# Substitutions in a minibinder against a Paracoccus META domain-containing protein

The target is a META domain-containing protein from Paracoccus.

Target sequence: MRCSDLAKLAAVTFIAGCAPVAAPPLDGSYRLAGIDGAPIAGTANLQIDGATLSGHGPCNRFHAQNLSQWPQIDLTAIASTRRLCVQDGGEAAFLAALGQVETARRTRDVLTLSGPDHILRFTAE

Starting binder sequence: GFAKYLKNGSVAIFELDPNGTHIKVTAKTKDDILVAIDSADLSADQKERLRNGKFSKNKDGNWYVQI

Predicted structure:
Amino acid sequence: MRCSDLAKLAAVTFIAGCAPVAAPPLDGSYRLAGIDGAPIAGTANLQIDGATLSGHGPCNRFHAQNLSQWPQIDLTAIASTRRLCVQDGGEAAFLAALGQVETARRTRDVLTLSGPDHILRFTAE
Amino acid sequence: GFAKYLKNGSVAIFELDPNGTHIKVTAKTKDDILVAIDSADLSADQKERLRNGKFSKNKDGNWYVQI
């Protein structure tokens, strides 16, 4: 724990002795590469902006909030629009799997979101 | 309408009329409906009325409740 917040006169008041452990810098834009090693028929993207997780599946926009601290994940139920789609393109499987993820890991440009039943892999854009 | 994708991998479908006076929630189980209601962007009154509504099963085997 670093308690350096009061070392500077009135310049900044930070959390005394309890600076948050820096979350990995996962903020950014990503494109889905696959679920459990296989692509979906459509395309999907994901944006992470602090606690906000959002994006666009093959057909619909979606969003959720991470109630935990990255790289740990505890999402609110993912809200999705319901556009009429001729072809799902794998959207239902993608959003169902995404709703279950529990941890994140990023290695270079590859973001991996892992849940109890599925692993989603994304490439940074 | 909108969908809610739950942590257990299920989905709940919310159907609202344009006036917001009629709301129908459909999911595979009653519990899925209740979980989905908790996270929904609805008023406390709407959530309470849904929770206390009549849960019925349709021909597809899905449950629903409406107000």

Every structure and outcome here is computed, and none comes from an assay.

## Round 1: F2L

First up is F2L, and the predicted call is that it reduces binding. F2 sits in the binder's first strand and only brushes target S80 and R82. With leucine there, the complex can no longer be placed reliably. Such light contacts explain little, though the ring may help support the strand. The starting design remains the parent.

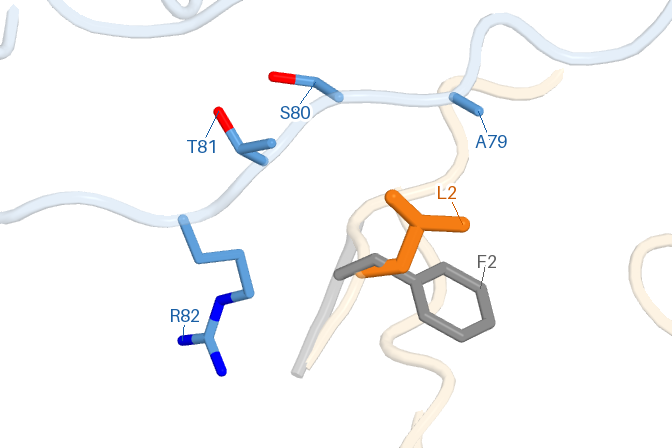
F2L near target A79, S80, T81 and R82, with the old side chain in gray, the new one in orange and the target's residues in blue. The close-ups each come from a single predicted structure, whose polar contacts are dashed; the text follows the consensus of the predictions, so the two can differ.

## Round 2: L6Q

Following L6Q, predicted binding is sharply reduced. L6, also in the first strand, grazes target A77 and G99, and the glutamine variant has no dependable binding position. Swapping a hydrophobic side chain for a polar amide could disturb the binder's own packing, but that is an inference. The parent stays.

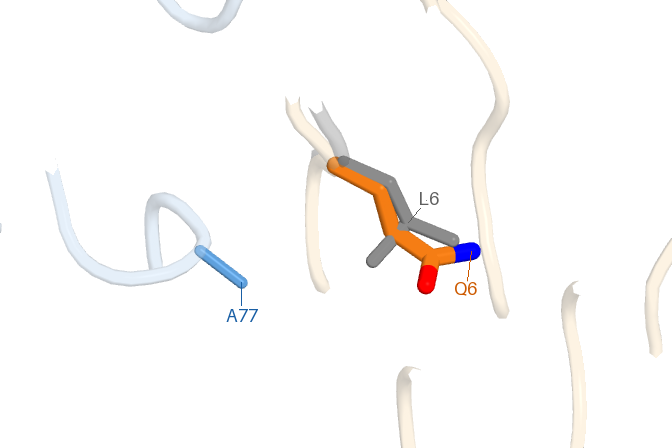
L6Q near target A77, with the variant laid onto the earlier design's pose.

## Round 3: E15W

Looking at E15W, the predicted verdict is strongly unfavorable. E15 lies in the binder's second strand, just within reach of target R82. Tryptophan replaces its negative charge with a large ring system, and the docking becomes uncertain. The bulk, the lost charge or both could be responsible. The substitution is dropped.

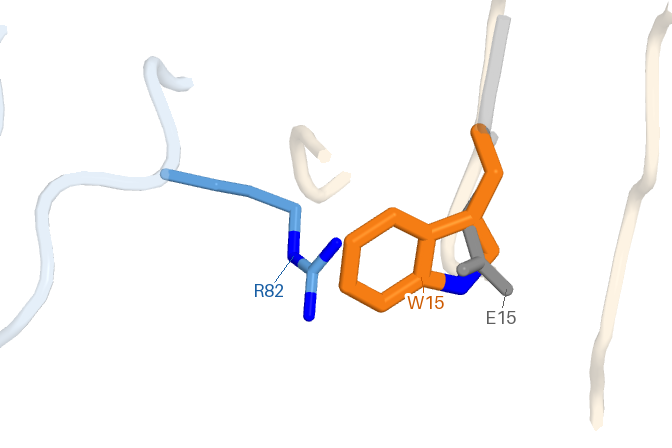
E15W beside target R82, with the variant laid onto the earlier design's pose.

## Round 4: K4I

Introduced into the binder, K4I improves the predicted affinity. K4, in the first strand, rests against target A77 and A79, while I4 keeps only the A79 contact. Elsewhere, binder Y5 loses touch with target A96, and binder K7 loses its hydrogen bond to the backbone of target Q100.

Contacts are only lost here, so they don't account for the gain. Plausibly a hydrophobic side chain suits this alanine surface better than a charged one, and branched isoleucine also favors a strand conformation. K4I becomes the parent.

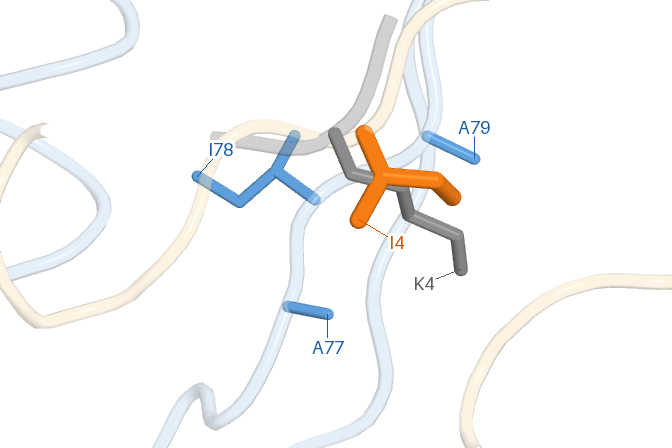
K4I alongside target A77, I78 and A79.

## Round 5: F14W

Next is F14W, and the predicted call is a large reduction in binding. F14, in the second strand, has only a glancing contact with target R82. W14 makes no lasting contact with the target, although binder I4 now reaches target A77. These shifts seem too small for the result, and the larger ring may simply fit the binder's fold poorly. The parent is unchanged.

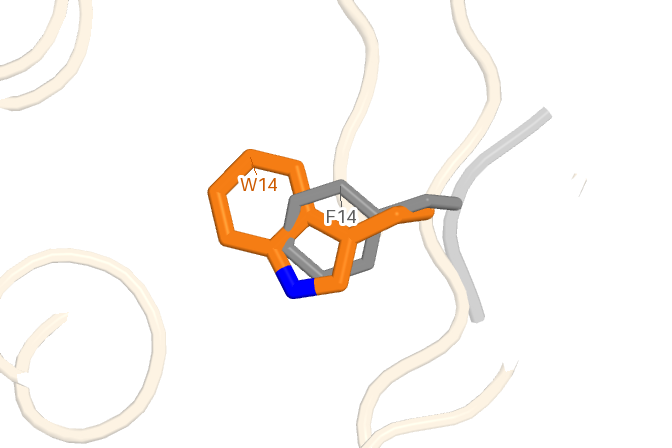
F14W, with no target residue close enough to be drawn.

## Round 6: A3Q + F14L + E15L

Following A3Q + F14L + E15L, modelled binding is greatly reduced. In the parent, A3 pairs backbone to backbone with target S80 and lies against target R82, which F14 and E15 also skim. The variant has no trustworthy bound arrangement. All three substitutions alter the region facing that arginine, and none can be blamed individually. None is kept.

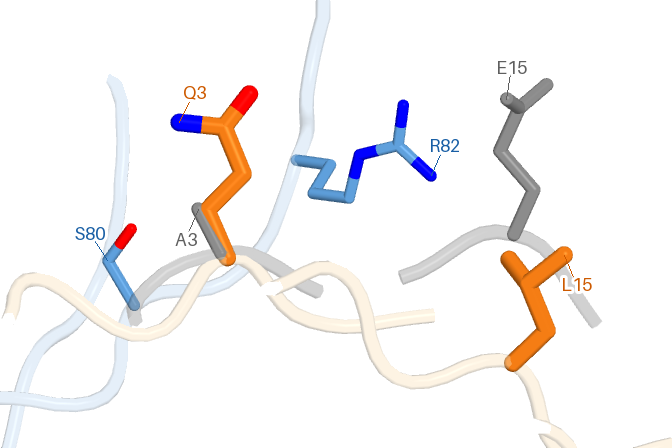
A3Q + E15L near target S80 and R82.

## Round 7: Y5W

For Y5W, the predicted verdict is favorable. Y5, in the first strand, makes a backbone-to-backbone hydrogen bond with target I78 and leans on target S80 and L95. W5 keeps the backbone pairing and the L95 contact, adds packing against target I78 and A92, and hydrogen bonds to S80. Binder K7 also recovers its bond to the target Q100 backbone.

The likely advantage is a ring that can cover hydrophobic residues while offering a polar group to the neighboring serine. The parent now carries K4I + Y5W.

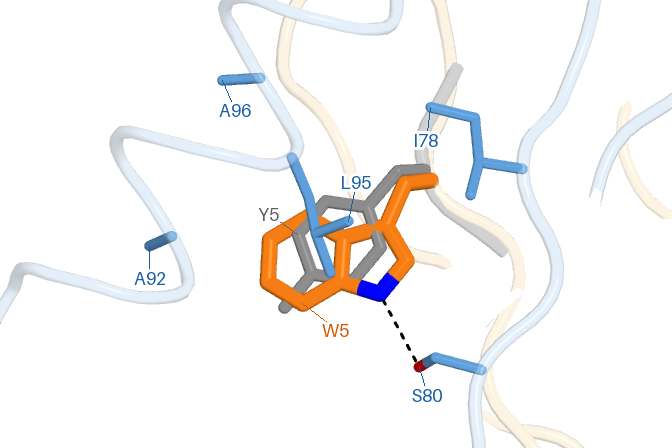
Y5W among target I78, S80, A92, L95 and A96.

## Round 8: K7D

With K7D in the binder, predicted affinity is badly compromised. K7, in the loop after the first strand, forms a salt bridge with target D74 and a hydrogen bond to the target Q100 backbone. The aspartate variant cannot be docked with any certainty. Losing the salt bridge is the probable cause, perhaps worsened by putting a negative charge near D74. The parent keeps its lysine.

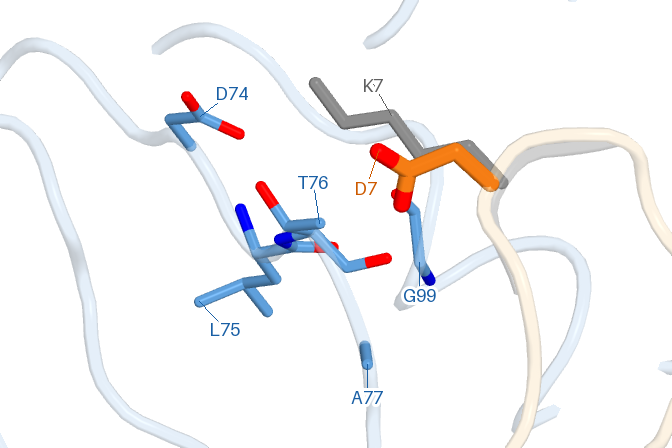
K7D near target D74, L75, T76, A77 and G99, with the variant laid onto the earlier design's pose.

## Round 9: E15V

The predicted call on E15V is that it does essentially nothing to binding. Glutamate's faint contact with target R82 disappears, and valine makes no persistent contact in its place. A negative charge is evidently not required here, which suggests that tryptophan's problem in round 3 was more about bulk, although the parent differed then. E15V is not carried forward.

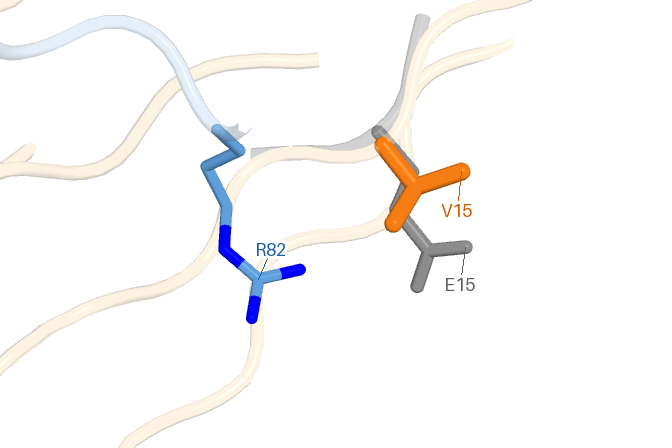
E15V beside target R82.

## Round 10: G1W

Following G1W, predicted binding falls steeply. G1, at the binder's N-terminus, makes only marginal contact with target R82, and with tryptophan the binding position is unresolved. A large side chain might crowd this end of the interface, but the contacts don't establish a cause. The parent stands.

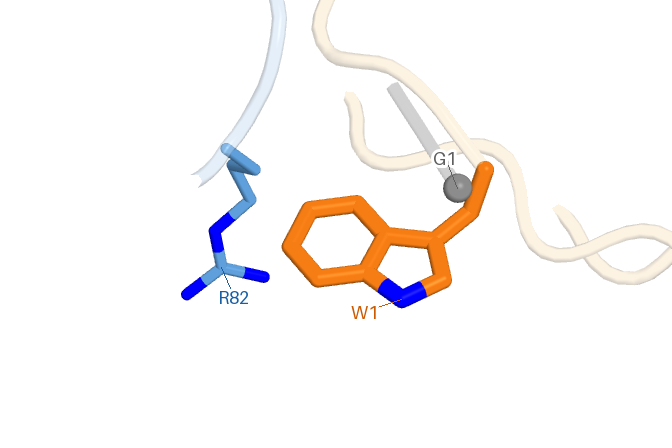
G1W near target R82.

## Round 11: K7L

Looking at K7L, the computed verdict is very unfavorable. Leucine has no charge with which to replace lysine's salt bridge to target D74, and no side-chain donor for the target Q100 backbone. No reliable complex emerges. Since a neutral residue also fares badly, charge repulsion alone is unlikely to explain round 8, and the missing lysine is the common factor. K7L is dropped.

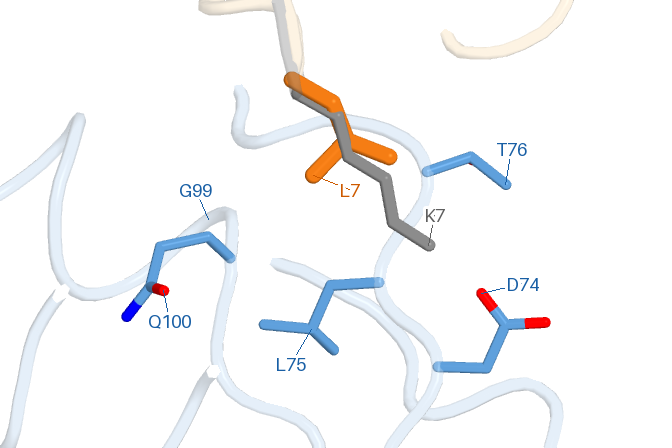
K7L near target D74, L75, T76, G99 and Q100.

## Round 12: F2L

Introduced into the K4I + Y5W parent, F2L severely compromises the predicted affinity. This time the complex can be read, and L2 brushes target S80 and R82 just as F2 does. Binder K7 trades its bond to target Q100 for a backbone pairing with target T76. These modest changes don't explain the drop, but the result agrees with round 1 and hints at a structural role for the ring. F2 stays.

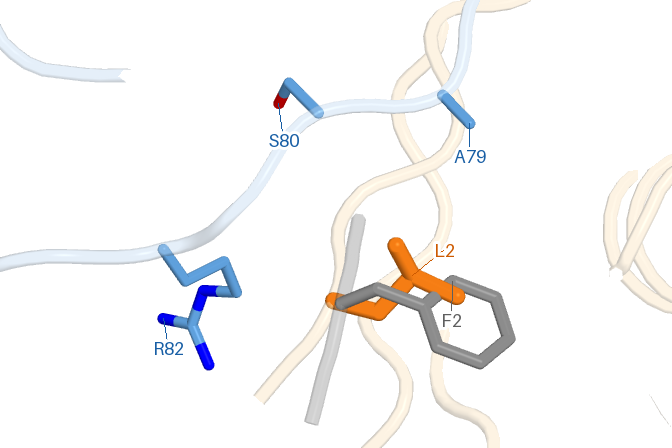
F2L near target A79, S80 and R82.

## Round 13: F14Y

Next comes F14Y, with a predicted call of much weaker binding. Y14 keeps the same slight contact with target R82, while binder K7 loses its bond to target Q100. That bond also disappears in round 4, where the design improves, so it is a poor explanation. With both tryptophan and tyrosine disfavored, the binder may have little tolerance here for extra size or polarity. The parent is retained.

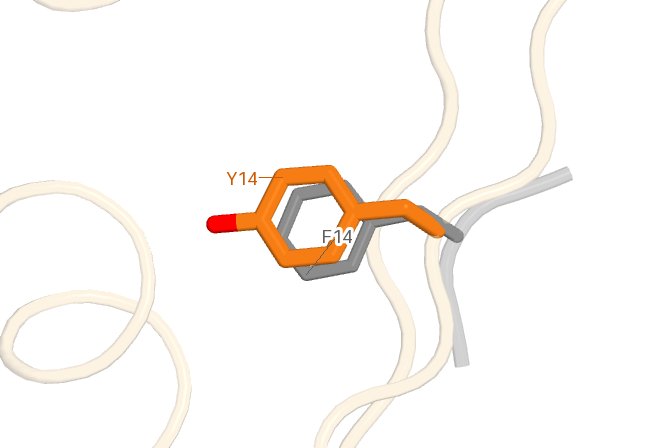
F14Y, with no target residue near enough to be shown.

## Round 14: K7G

Following K7G, expected binding is heavily reduced. The salt bridge to target D74 and the bond to the target Q100 backbone are gone, leaving G7 only loosely near target T76, G99 and Q100. Binder I4 picks up target A77, which does not compensate. Acidic, hydrophobic and minimal replacements all lose heavily, pointing to the lysine's charge and reach as the useful features. The parent keeps K7.

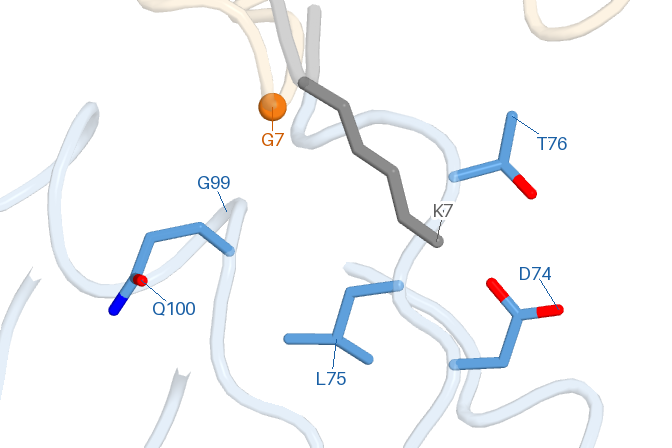
K7G near target D74, L75, T76, G99 and Q100.

## Round 15: L6Q

For L6Q on the current parent, the predicted verdict is strongly unfavorable. L6 here only skirts target T76 and A77, yet glutamine again leaves the docking undetermined. The same result on two backgrounds supports a need for a hydrophobic residue, perhaps to hold the first strand in place, although the target contacts can't show this. L6 stays.

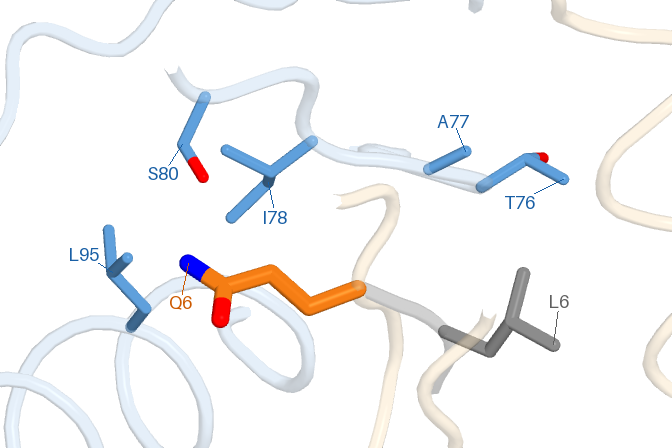
L6Q near target T76, A77, I78, S80 and L95, with the variant laid onto the earlier design's pose.

## Round 16: E15D + S39H + A44E

Introduced together, E15D + S39H + A44E improve the predicted affinity. D15 forms a salt bridge with target R82, which the longer glutamate only grazes. In the binder's first helix, H39 settles against target T76 and A77, where the small serine hardly makes contact. Position 44, in the second helix, has no consistent target contact before or after. Binder I4 also gains target A77, and binder K7 exchanges its bond to target Q100 for a backbone pairing with target T76.

The salt bridge and the added packing are both plausible contributors, but no variant separates the substitutions. All three go into the new parent.

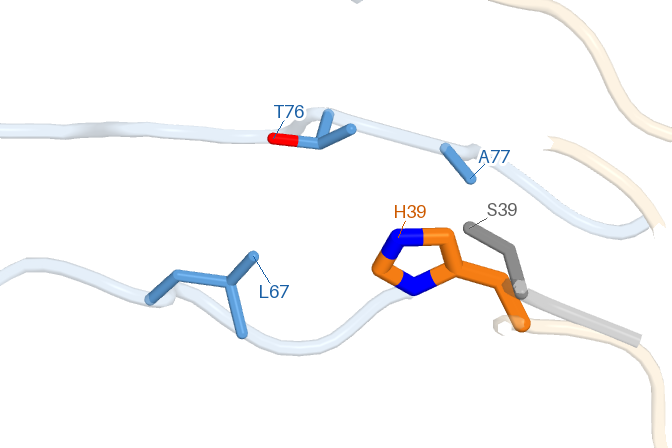
S39H near target L67, T76 and A77.

## Round 17: W5H

The predicted call on W5H is that it enhances binding. H5 keeps the backbone pairing with target I78, the packing on target I78 and L95, and the hydrogen bond to target S80. It gives up tryptophan's contact with target A92, so the contacts don't explain the gain.

Ring size apparently isn't what matters. Both tryptophan and histidine pack on I78 and hydrogen bond to S80, which tyrosine does not, and the smaller ring may do so with an easier fit. W5H is kept.

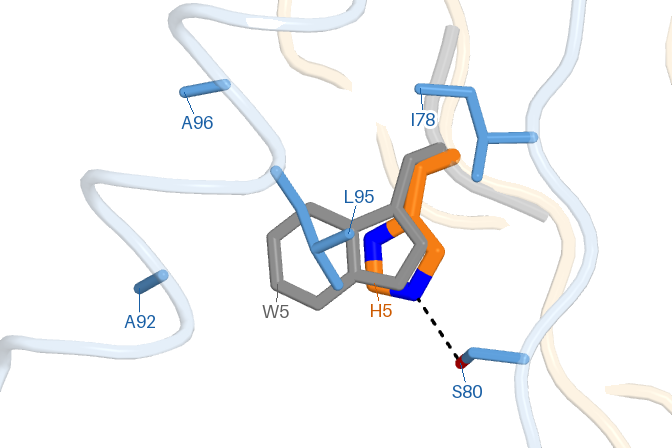
W5H among target I78, S80, A92, L95 and A96.

## The resulting design

The best design is the round 17 variant, which differs from the start by K4I + Y5H + E15D + S39H + A44E. Its predicted binding is far better than the starting design's, and its interface is modelled with confidence.

Final binder sequence: GFAIHLKNGSVAIFDLDPNGTHIKVTAKTKDDILVAIDHADLSEDQKERLRNGKFSKNKDGNWYVQI

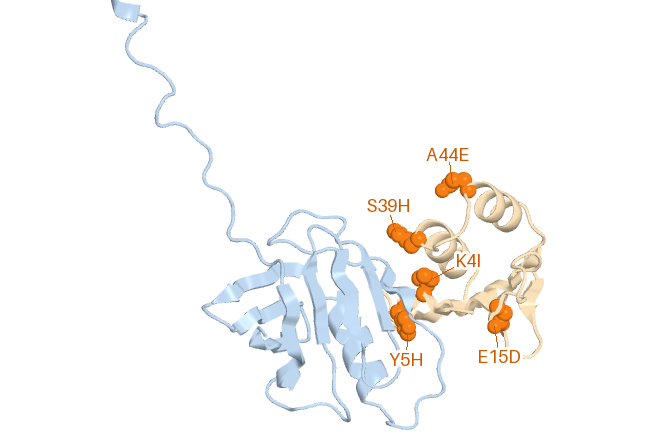
The whole final complex, with the target in pale blue, the binder in pale orange and the side chains that differ from the start as orange spheres.

## What this target wants from a binder

The predictions favor a binder that lays a strand along the target's A77 to S80 strand, with binder positions 3, 5 and 7 pairing through their backbones with target S80, I78 and T76. Position 4 does better with hydrophobic isoleucine than with lysine over target A77 and A79. Position 5 favors a ring that packs on target I78 and L95 and hydrogen bonds to S80, with histidine the best of those tried. Position 7 calls for lysine, forming a salt bridge with target D74.

Around that strand, binder I13 packs against target R82, D15 pairs with its charge, and H39 covers target T76 and A77. Binder A3 and I13 are never varied alone, and D15 and H39 are supported only as a group with E44.

The predictions argue against replacing K7, putting tryptophan at position 1 or 15, or making position 6 polar. They also favor keeping phenylalanine at positions 2 and 14. F2, L6 and F14 hardly contact the target, yet every substitution tried there lowers predicted binding, so light contact is no sign that a position is free to change.